The target was a Dabb family protein from Bacteroidota.

Target sequence: MPSEQLPATKKSTDMKEPFVHAVYFWLKEPENLEARKKFEASIKAFIQQSAYVRSSHIGTPAPTSRPVIDSSYSYSLVVTFDSKEDQDKYQEEPVHLKFIEECKELWEKVVVYDSIVLGNEK

Starting antibody Fv, with heavy and light chains each numbered sequentially: VH: QVQLQQSGAEVKKPGESLKISCKGSGYSFAYSFLGWVRQMPGKGLEWMGIIYPALSKARYSPSFQGQVTISADKSISTAYMQWSSLKASDTAMYYCARENLRPSDTGGYSYTHALDIWGQGTMVTVSS VL: DIQMTQSPSTLSASVGDRVTITCRASQSIRSHLAWYQQKPGKAPKLLIYQASTLESGVPSRFSGSESGTEFTLTISSLQPDDFATYYCQQLYSSPFTFGQGTKLEIK

A model of the two together, with the target as the first chain:
């Protein structure tokens, strides 16, 4: 459209929060529908009630299959915080402790990756 | 030092009540699961139940459900086992033991993996 | 409930012997098995967790292995301190049941 020139705008792809807490859960019985239902109900309630979580994504393995993709986990949780201090407080929240108590018997193992936005170290 | 210190031996009569204790020190008592194990004289180990002190939430083996009460007071790092009416068959050694998070062989961490620290035991004798 | 069947119930052996103790689960427990040692009048002591991982401070002559629902504790060269009762425990599903125990006696 020759009469309308919009400036090129860069979409911001950055998360607003500097701290990312990524967790991957393997269930003991990944095909057990009651175990999955219990886990899903508990994790959703926990994240909804947390005072410190700023953004969240609760998921299952996407339908991708490249050799570098590890899709062996049952669930992923990605949450963001304003700081490491808020992540530390989140760990002690009654709702987080309740989630652990309700679900730990369902887990085969858990892997956690904590990261901070690049360049925040300066 | 991480340790669990249990209350002293008890000699009771059938029908009496009893509360025995297990005090944790040197670790985060409130945020570690604590199990209870019975050993009758000359017999093996029996898992009785577990408590998460932070929530005062106990779960029991079906064999012990309704037989005992497991509780905790996290403010003094102490867990308890209670009987409202003892029976001669309650004569046993009672242990508390900590369940702790451990690395998994396949990477990550497992939440249910072992009882790594044990109290010294409380001998309870119930006789008429 | 998951049953843990431990064998033998009693084992007589001499210092220096290689001994094995077996525990069989009534269903799959994956690798969620622990081994404990108990001496008379003492509390149990954790030896092995996750079927094969040695607890810190436990001598390397102790080892654990698994095949399906069968789990084995091995002491490669028996020492005087190893005469005790040994228990397995499954940690897969509550109630977290123990095996009946194996008393290892001096021959």
């Amino acid at each position: 459209m020759p009469s309308e020139q919009l400036p090129a705008t860069k979409k911001s792809t950055d998360m607003k929060e500097p701290f990312v807490h990524a967790v991957y859960f393997w269930l003991k019985e990944p095909e057990n529908l009651e175990a999955r239902k219990k886990f899903e109900a508990s994790i959703k309630a926990f994240i909804q009630q947390s005072a410190y979580v700023r953004s969240s994504h609760i998921g299952t393995p996407a339908p991708t299959s490249r050799p570098v993709i590890d899709s062996s986990y049952s669930y992923s949780l990605v949450v963001t915080f304003d700081s490491k201090e808020d992540q530390d407080k989140y760990q002690e929240e009654p709702v987080h402790l309740k989630f652990i108590e309700e679900c730990k018997e369902l887990w085969e193992k858990v892997v956690v990756y904590d990261s901070i936005v690049l360049g925040n170290e300066k | 030092q991480v340790q669990l210190q249990q209350s002293g031996a008890e000699v009771k009569k059938p029908g009496e009540s009893l509360k025995i204790s297990c005090k944790g020190s040197g670790y985060s008592f409130a945020y570690s699961f604590l199990g209870w194990v019975r050993q009758m004289p000359g017999k093996g180990l029996e898992w009785m139940g577990i408590i998460y002190p932070a929530l005062s939430k106990a779960r029991y083996s079906p064999s012990f459900q309704g037989q005992v009460t497991i509780s905790a007071d996290k403010s003094i790092s102490t867990a308890y086992m209670q009987w409202s009416s003892l029976k001669a068959s309650d004569t046993a050694m009672y242990y508390c033991a900590r369940e702790n998070l451990r690395p998994s062989d396949t990477g990550g961490y497992s939440y249910t993996h072992a009882l790594d620290i044990w109290g010294q035991g409380t001998m309870v004798t119930v006789s008429s | 409930d998951i049953q843990m069947t431990q064998s033998p119930s009693t084992l007589s052996a001499s210092v220096g012997d290689r001994v094995t103790i077996t525990c069989r689960a009534s269903q799959s427990i994956r690798s969620h098995l622990a081994w404990y040692q108990q001496k008379p009048g003492k509390a149990p002591k954790l030896l092995i967790y996750q079927a094969s991982t040695l607890e810190s401070g436990v001598p390397s002559r102790f080892s654990g292995s698994e095949s399906g629902t069968e789990f084995t504790l091995t002491i490669s060269s028996l020492q005087p301190d190893d005469f005790a009762t040994y228990y397995c425990q499954q940690l897969y599903s509550s109630p977290f049941t123990f095996g009946q125990g194996t008393k290892l006696e001096i021959k």

Every structure and binding change described here came from computational prediction, with nothing measured in the laboratory.

The first trial combined heavy Phe33Leu with light Leu91Phe. Phe33 had rested against Ile100, Glu101 and Lys104 of a target helix, while Leu91 had only grazed target Lys28. Predicted binding was much weakened relative to the template, the best design so far. The variant could not be placed reliably on the target. Leucine may have covered the helix less well, or the added light-chain ring may have caused crowding.

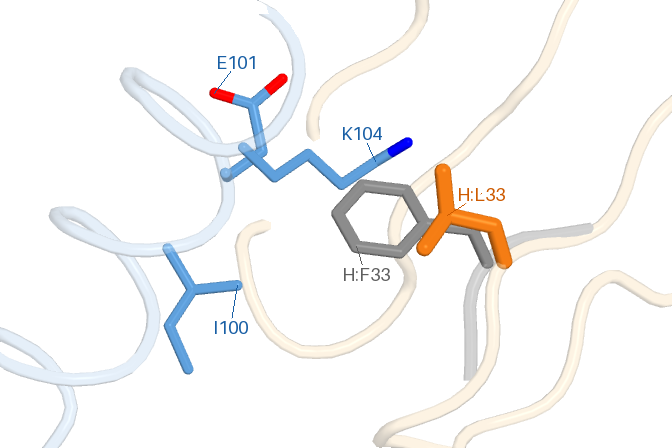
Heavy Phe33Leu overlaid on the template pose near target Ile100, Glu101 and Lys104, with the old side chain gray, the new one orange and target residues blue. In every panel, a dashed line is a polar contact in that particular model; the text follows the consensus of the predictions, so the two can differ.

The second trial paired heavy Phe33Leu with light Ser94Gly, at a position whose backbone had hydrogen-bonded to target Glu105. The computed verdict was much worse, again without a dependable pose. The shared leucine was a suspect, although glycine could also have loosened the light-chain loop.

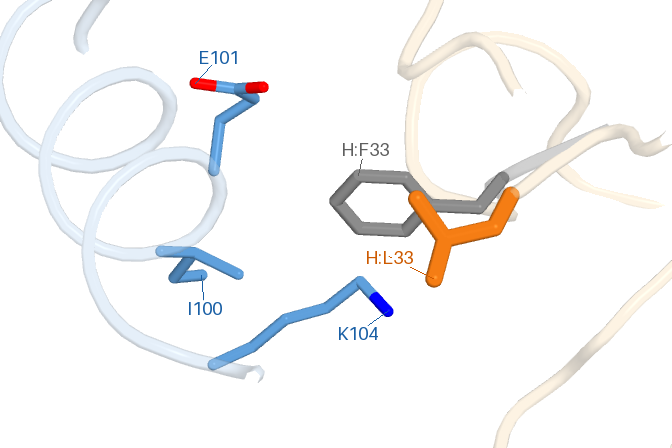
Heavy Phe33Leu overlaid on the template pose beside target Ile100, Glu101 and Lys104.

Heavy Phe33Lys then tested the same helix contact alone. Incorporating it was predicted to reduce affinity sharply, and no convincing complex emerged. Lysine might have paired with target Glu101, but a flexible, charged chain probably made a poor substitute for a flat ring beside target Ile100 and Lys104.

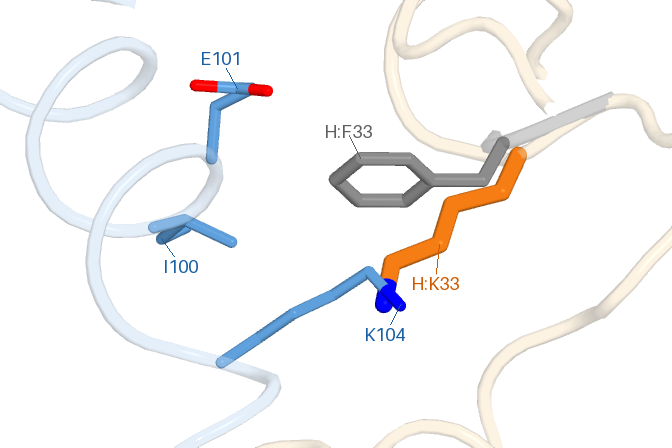
Heavy Phe33Lys overlaid on the template pose beside target Ile100, Glu101 and Lys104.

The next trial made heavy Tyr52Phe and light Ser94Thr. Tyr52 had lain against target Leu97 and Glu101, and Ser94 had bonded to target Glu105 through its backbone. The predicted effect was strongly unfavorable, leaving the pose uncertain. Both mutations were conservative, and the lost hydroxyl could not be separated from the added methyl group as the cause.

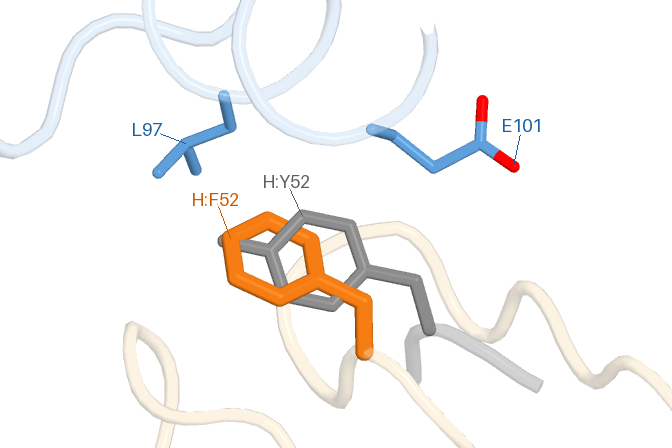
Heavy Tyr52Phe beside target Leu97 and Glu101.

Heavy Phe33Met, Tyr52Trp, Gly107Glu and Tyr109Arg came together. The first two positions had covered the target helix, Gly107 had brushed target Lys109, and Tyr109 had paired backbone to backbone with target Val110. For this variant, modelled binding deteriorated greatly, and no reliable pose remained. Reshaping the helix contacts while adding charges to CDR-H3 may have disturbed both regions.

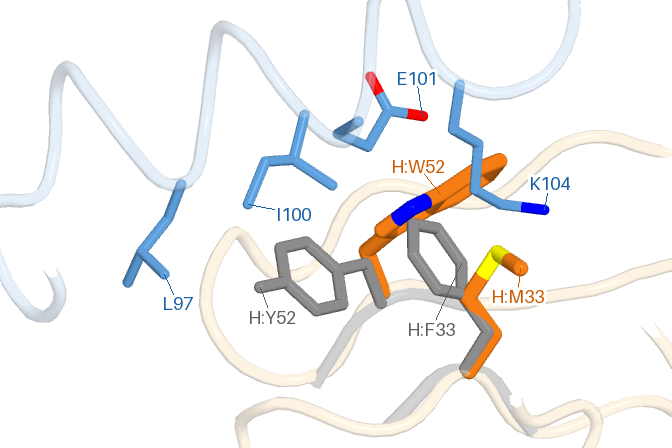
Heavy Tyr52Trp and Phe33Met overlaid on the template pose near target Leu97, Ile100, Glu101 and Lys104.

Another trial joined heavy Tyr31Lys, Arg59Tyr and Ser104Gly with light Ser94Lys. Tyr31 had touched target Glu92 and Leu97, and Arg59 had formed salt bridges with target Glu101 and Glu105, despite the like charge of target Lys38 nearby. Ser104 had skimmed target Lys109, and Ser94 had bonded to target Glu105. Predicted binding fell far below the template's, with no trustworthy placement. Losing arginine's charge pairing was one plausible cause among several.

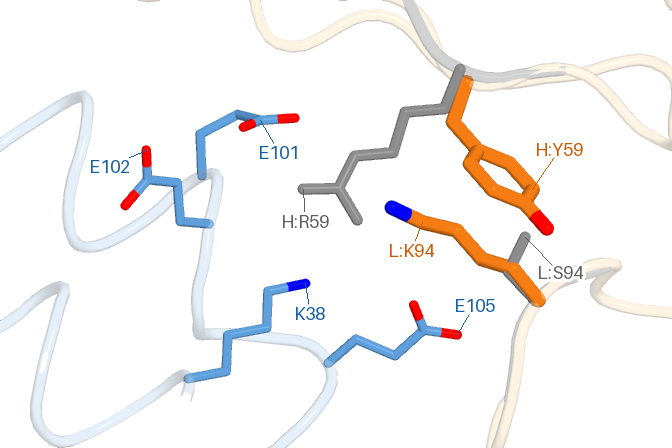
Heavy Arg59Tyr and light Ser94Lys overlaid on the template pose near target Lys38, Glu101, Glu102 and Glu105.

Heavy Tyr52Val, made alone, removed the ring that had lain on target Leu97 and Glu101. The computed binding verdict was worse, and the pose was unresolved. A short, branched side chain probably could not span the same stretch of helix.

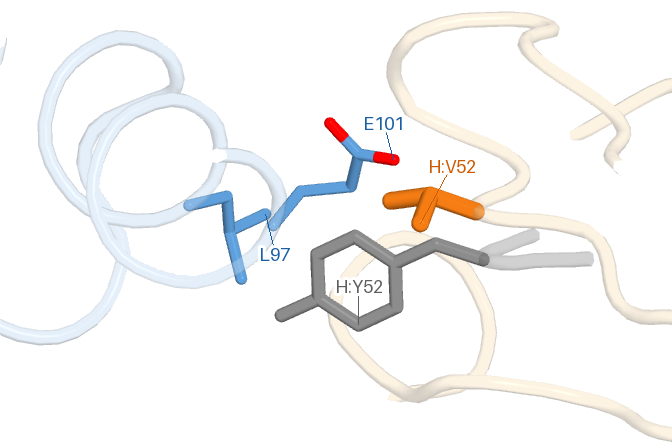
Heavy Tyr52Val beside target Leu97 and Glu101.

Heavy Tyr52Phe returned with heavy Ala54Tyr, heavy Tyr109Phe and light Ser94Leu. Tyr52 had packed against target Leu97, which Ala54 had just reached, while the backbones of Tyr109 and Ser94 had bonded to target Val110 and Glu105, respectively. The set was predicted to reduce affinity greatly and gave no settled complex. Extra bulk at heavy 54 or light 94 may have been as responsible as the missing hydroxyls.

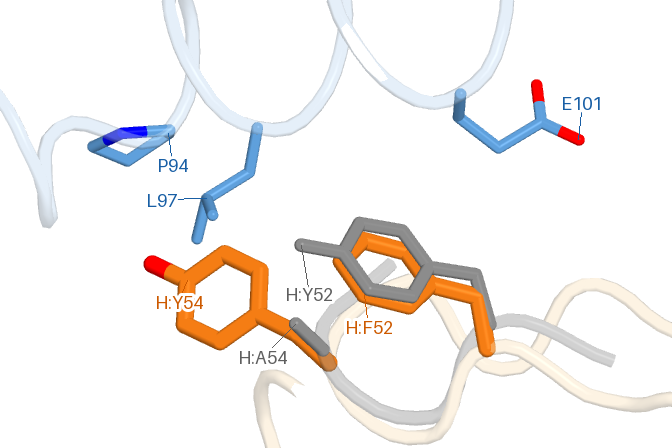
Heavy Tyr52Phe and Ala54Tyr near target Pro94, Leu97 and Glu101.

Heavy Tyr111Glu replaced a CDR-H3 ring that had nestled against target Lys104, Trp107 and Val110. The prediction was strongly unfavorable, with no credible pose. Although the lysine offered a complementary charge, the site probably needed a broad nonpolar surface, and burying a carboxylate beside tryptophan and valine would be costly.

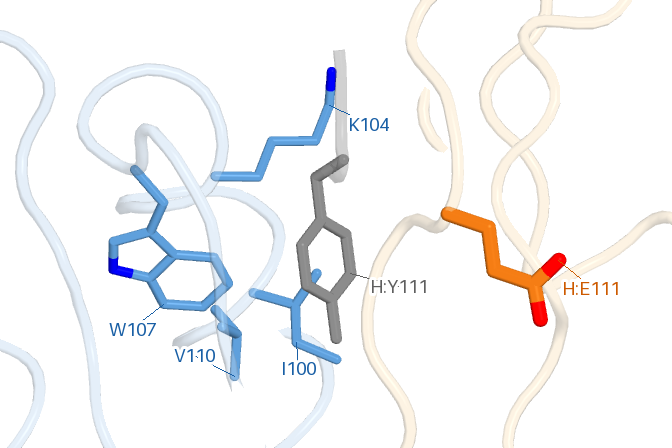
Heavy Tyr111Glu overlaid on the template pose near target Ile100, Lys104, Trp107 and Val110.

The following trial combined heavy Ser56Gly with light Arg30Lys, Thr53Ser and Phe96Tyr. Ser56 and Thr53 had made no lasting target contact. Arg30 had bonded to the backbone of target Lys28 and formed a salt bridge with target Glu108, while Phe96 had leaned on target Glu105. Modelled binding improved, and this variant became the template. Light Lys30 kept the backbone bond but lost the salt bridge, and light Tyr96 hydrogen-bonded to Glu105, which lost its own salt bridge to heavy Arg59. The new hydroxyl may have helped, but no mutation was isolated, and the contacts did not clearly explain the gain.

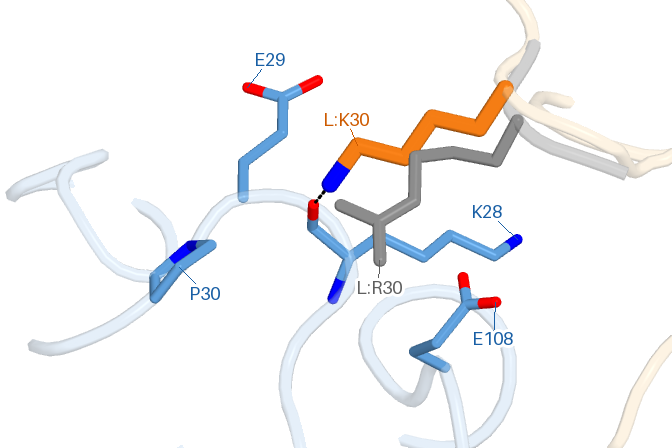
Light Arg30Lys near target Lys28, Glu29, Pro30 and Glu108.

Light Leu91Val and Tyr92Ser came next. Leu91 had made only glancing contact with target Lys28. Tyr92 had packed against target Lys28 and Glu29, bonding to the former through its backbone and also to the latter. Predicted binding improved relative to the template, and both mutations were kept.

The backbones of both new residues bonded to target Lys28. Heavy His113 also packed against that lysine, heavy Tyr52 reached target Ile100, and heavy Tyr111 gained a backbone pairing with target Glu108. Hydrogen bonds were lost from light His32 to target Glu108, and from light Ser94 and Tyr96 to target Glu105. The smaller pair may have let the antibody settle more closely around Lys28.

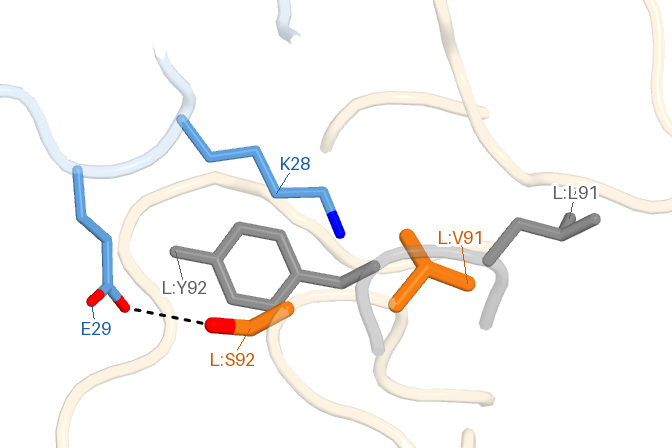
Light Tyr92Ser and Leu91Val beside target Lys28 and Glu29.

Heavy Tyr31Phe and Tyr109Arg were then tried together. Tyr31 had rested on target Leu97, and Tyr109 had made the backbone pairing with target Val110. The computed verdict was far worse, without a reliable pose. Even a backbone contact can depend on its side chain, which may help shape the loop, but the missing Tyr31 hydroxyl could also have mattered.

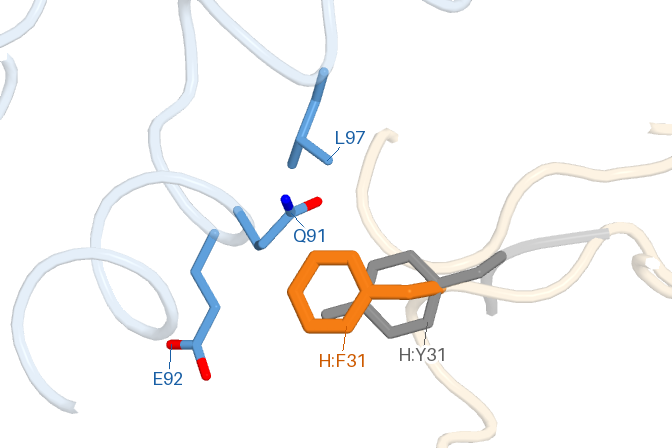
Heavy Tyr31Phe near target Gln91, Glu92 and Leu97.

Heavy Arg102Pro altered a CDR-H3 residue with no persistent target contact. Incorporating it was predicted to reduce affinity sharply. Proline made no steady contact either, yet heavy His113 lost its packing on target Lys28 and its bond to the target Trp107 backbone, and light Tyr96 lost a bond it had by then formed with Lys28. Proline's restricted backbone probably reshaped the loop and displaced these partners.

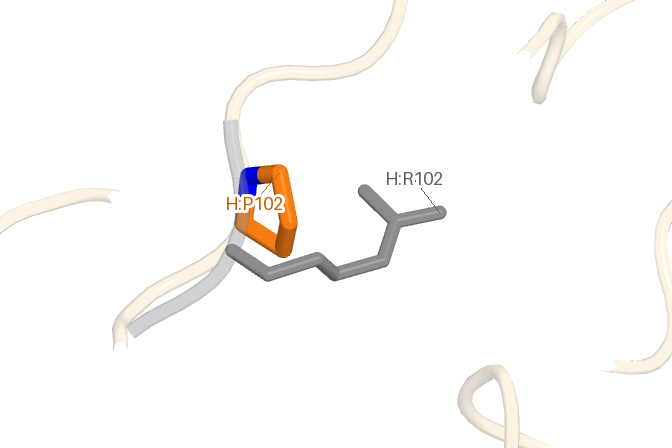
Heavy Arg102Pro, with no target residue close enough to be drawn.

Heavy Phe33Tyr was combined with the reversion light Ser92Tyr. Phe33 had still covered target Ile100, Glu101 and Lys104, and the Ser92 backbone had bonded to target Lys28. The predicted result was strongly unfavorable, and the placement was uncertain. The added hydroxyl may have fitted poorly against the helix, or the restored ring may have undone the fit around Lys28.

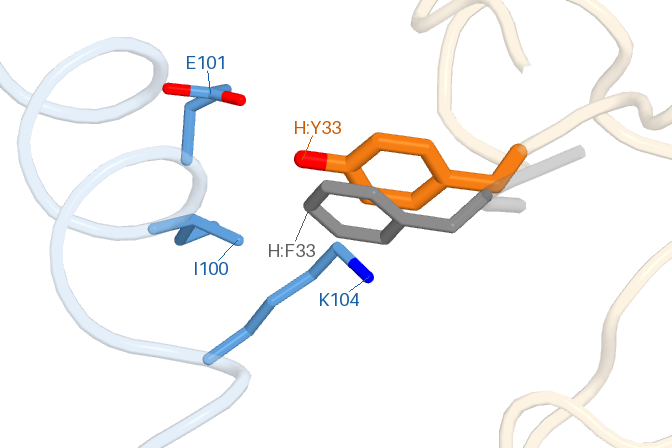
Heavy Phe33Tyr beside target Ile100, Glu101 and Lys104.

Heavy Asn100His changed another CDR-H3 residue that had held no steady contact with the target. For this variant, modelled binding improved, and it became the template. Histidine also lacked a lasting target contact, so the contacts did not explain the gain. It may have supported the loop from within.

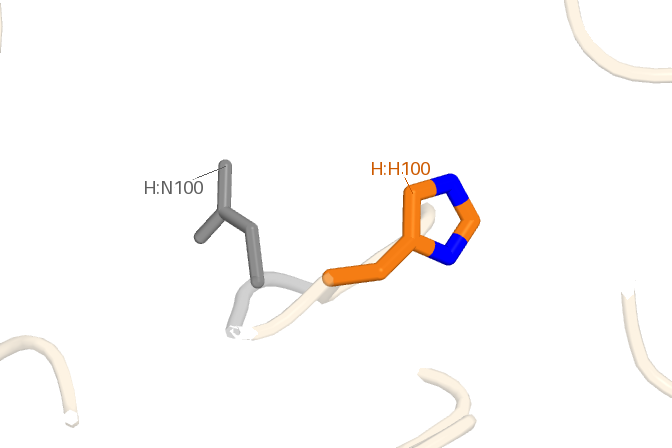
Heavy Asn100His, with no target residue close enough to be drawn.

Heavy Gly107Ser, Tyr109His and His113Asp were joined by light His32Ser. Gly107 had grazed target Lys109 and Val111, and Tyr109 had paired with target Val110. His113 had packed against target Lys28, Lys104 and Glu105 while bonding to the target Trp107 backbone, and His32 had touched target Lys28 and Glu108. Predicted binding was greatly weakened, with no dependable pose. Removing both rings around Lys28 was a likely contributor, though the other loop mutations could not be excluded.

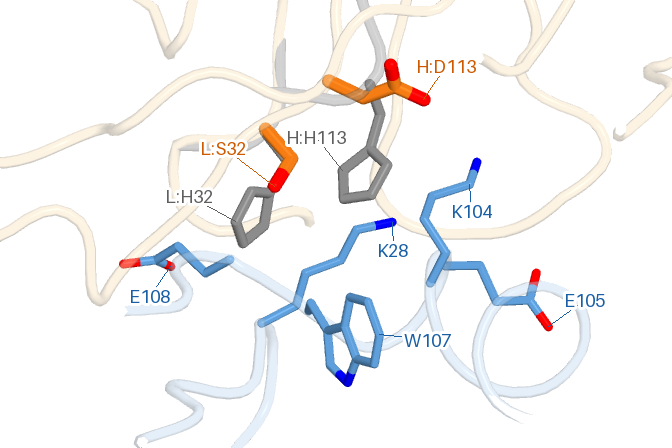
Heavy His113Asp and light His32Ser overlaid on the template pose near target Lys28, Lys104, Glu105, Trp107 and Glu108.

The best design carried heavy Ser56Gly and Asn100His with light Arg30Lys, Thr53Ser, Leu91Val, Tyr92Ser and Phe96Tyr. Its interface was modelled with confidence, and its predicted binding was far better than that of the starting antibody.

Final sequence: VH: QVQLQQSGAEVKKPGESLKISCKGSGYSFAYSFLGWVRQMPGKGLEWMGIIYPALGKARYSPSFQGQVTISADKSISTAYMQWSSLKASDTAMYYCAREHLRPSDTGGYSYTHALDIWGQGTMVTVSS VL: DIQMTQSPSTLSASVGDRVTITCRASQSIKSHLAWYQQKPGKAPKLLIYQASSLESGVPSRFSGSESGTEFTLTISSLQPDDFATYYCQQVSSSPYTFGQGTKLEIK

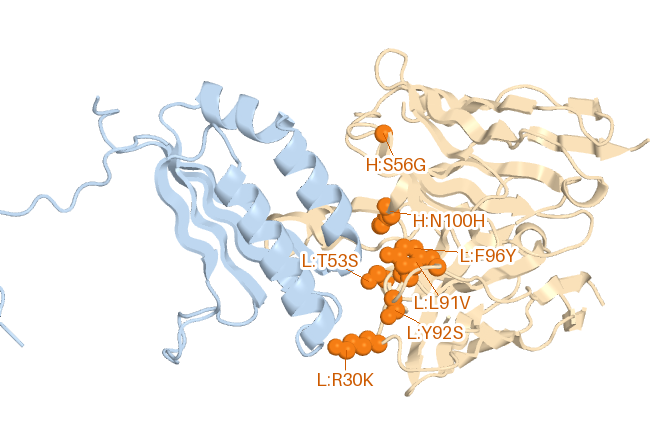
The final complex, with the target pale blue, the binder pale orange and side chains that differ from the start as orange spheres.

Against this target, the predictions favored aromatic cover for the helix from Leu97 to Lys104, supplied by heavy Tyr31, Phe33 and Tyr52, and for the Trp107 and Val110 patch, supplied by heavy Tyr111. Single mutations supported this at heavy 33, 52 and 111. The best model also kept salt bridges from heavy Arg59 to target Glu101 and from heavy Glu99 to target Lys104, while the backbones of heavy Tyr109 and Tyr111 paired with the target strand.

Around target Lys28, the predictions favored smaller side chains at light 91 and 92 with their backbones available for hydrogen bonding, a hydroxyl-bearing ring at light 96, and the histidines at heavy 113 and light 32. Away from direct contact, they preferred histidine at heavy 100. They argued against exchanging the central rings for charged or small residues, and against proline at heavy 102, where CDR-H3 shape appeared to matter even without a target contact.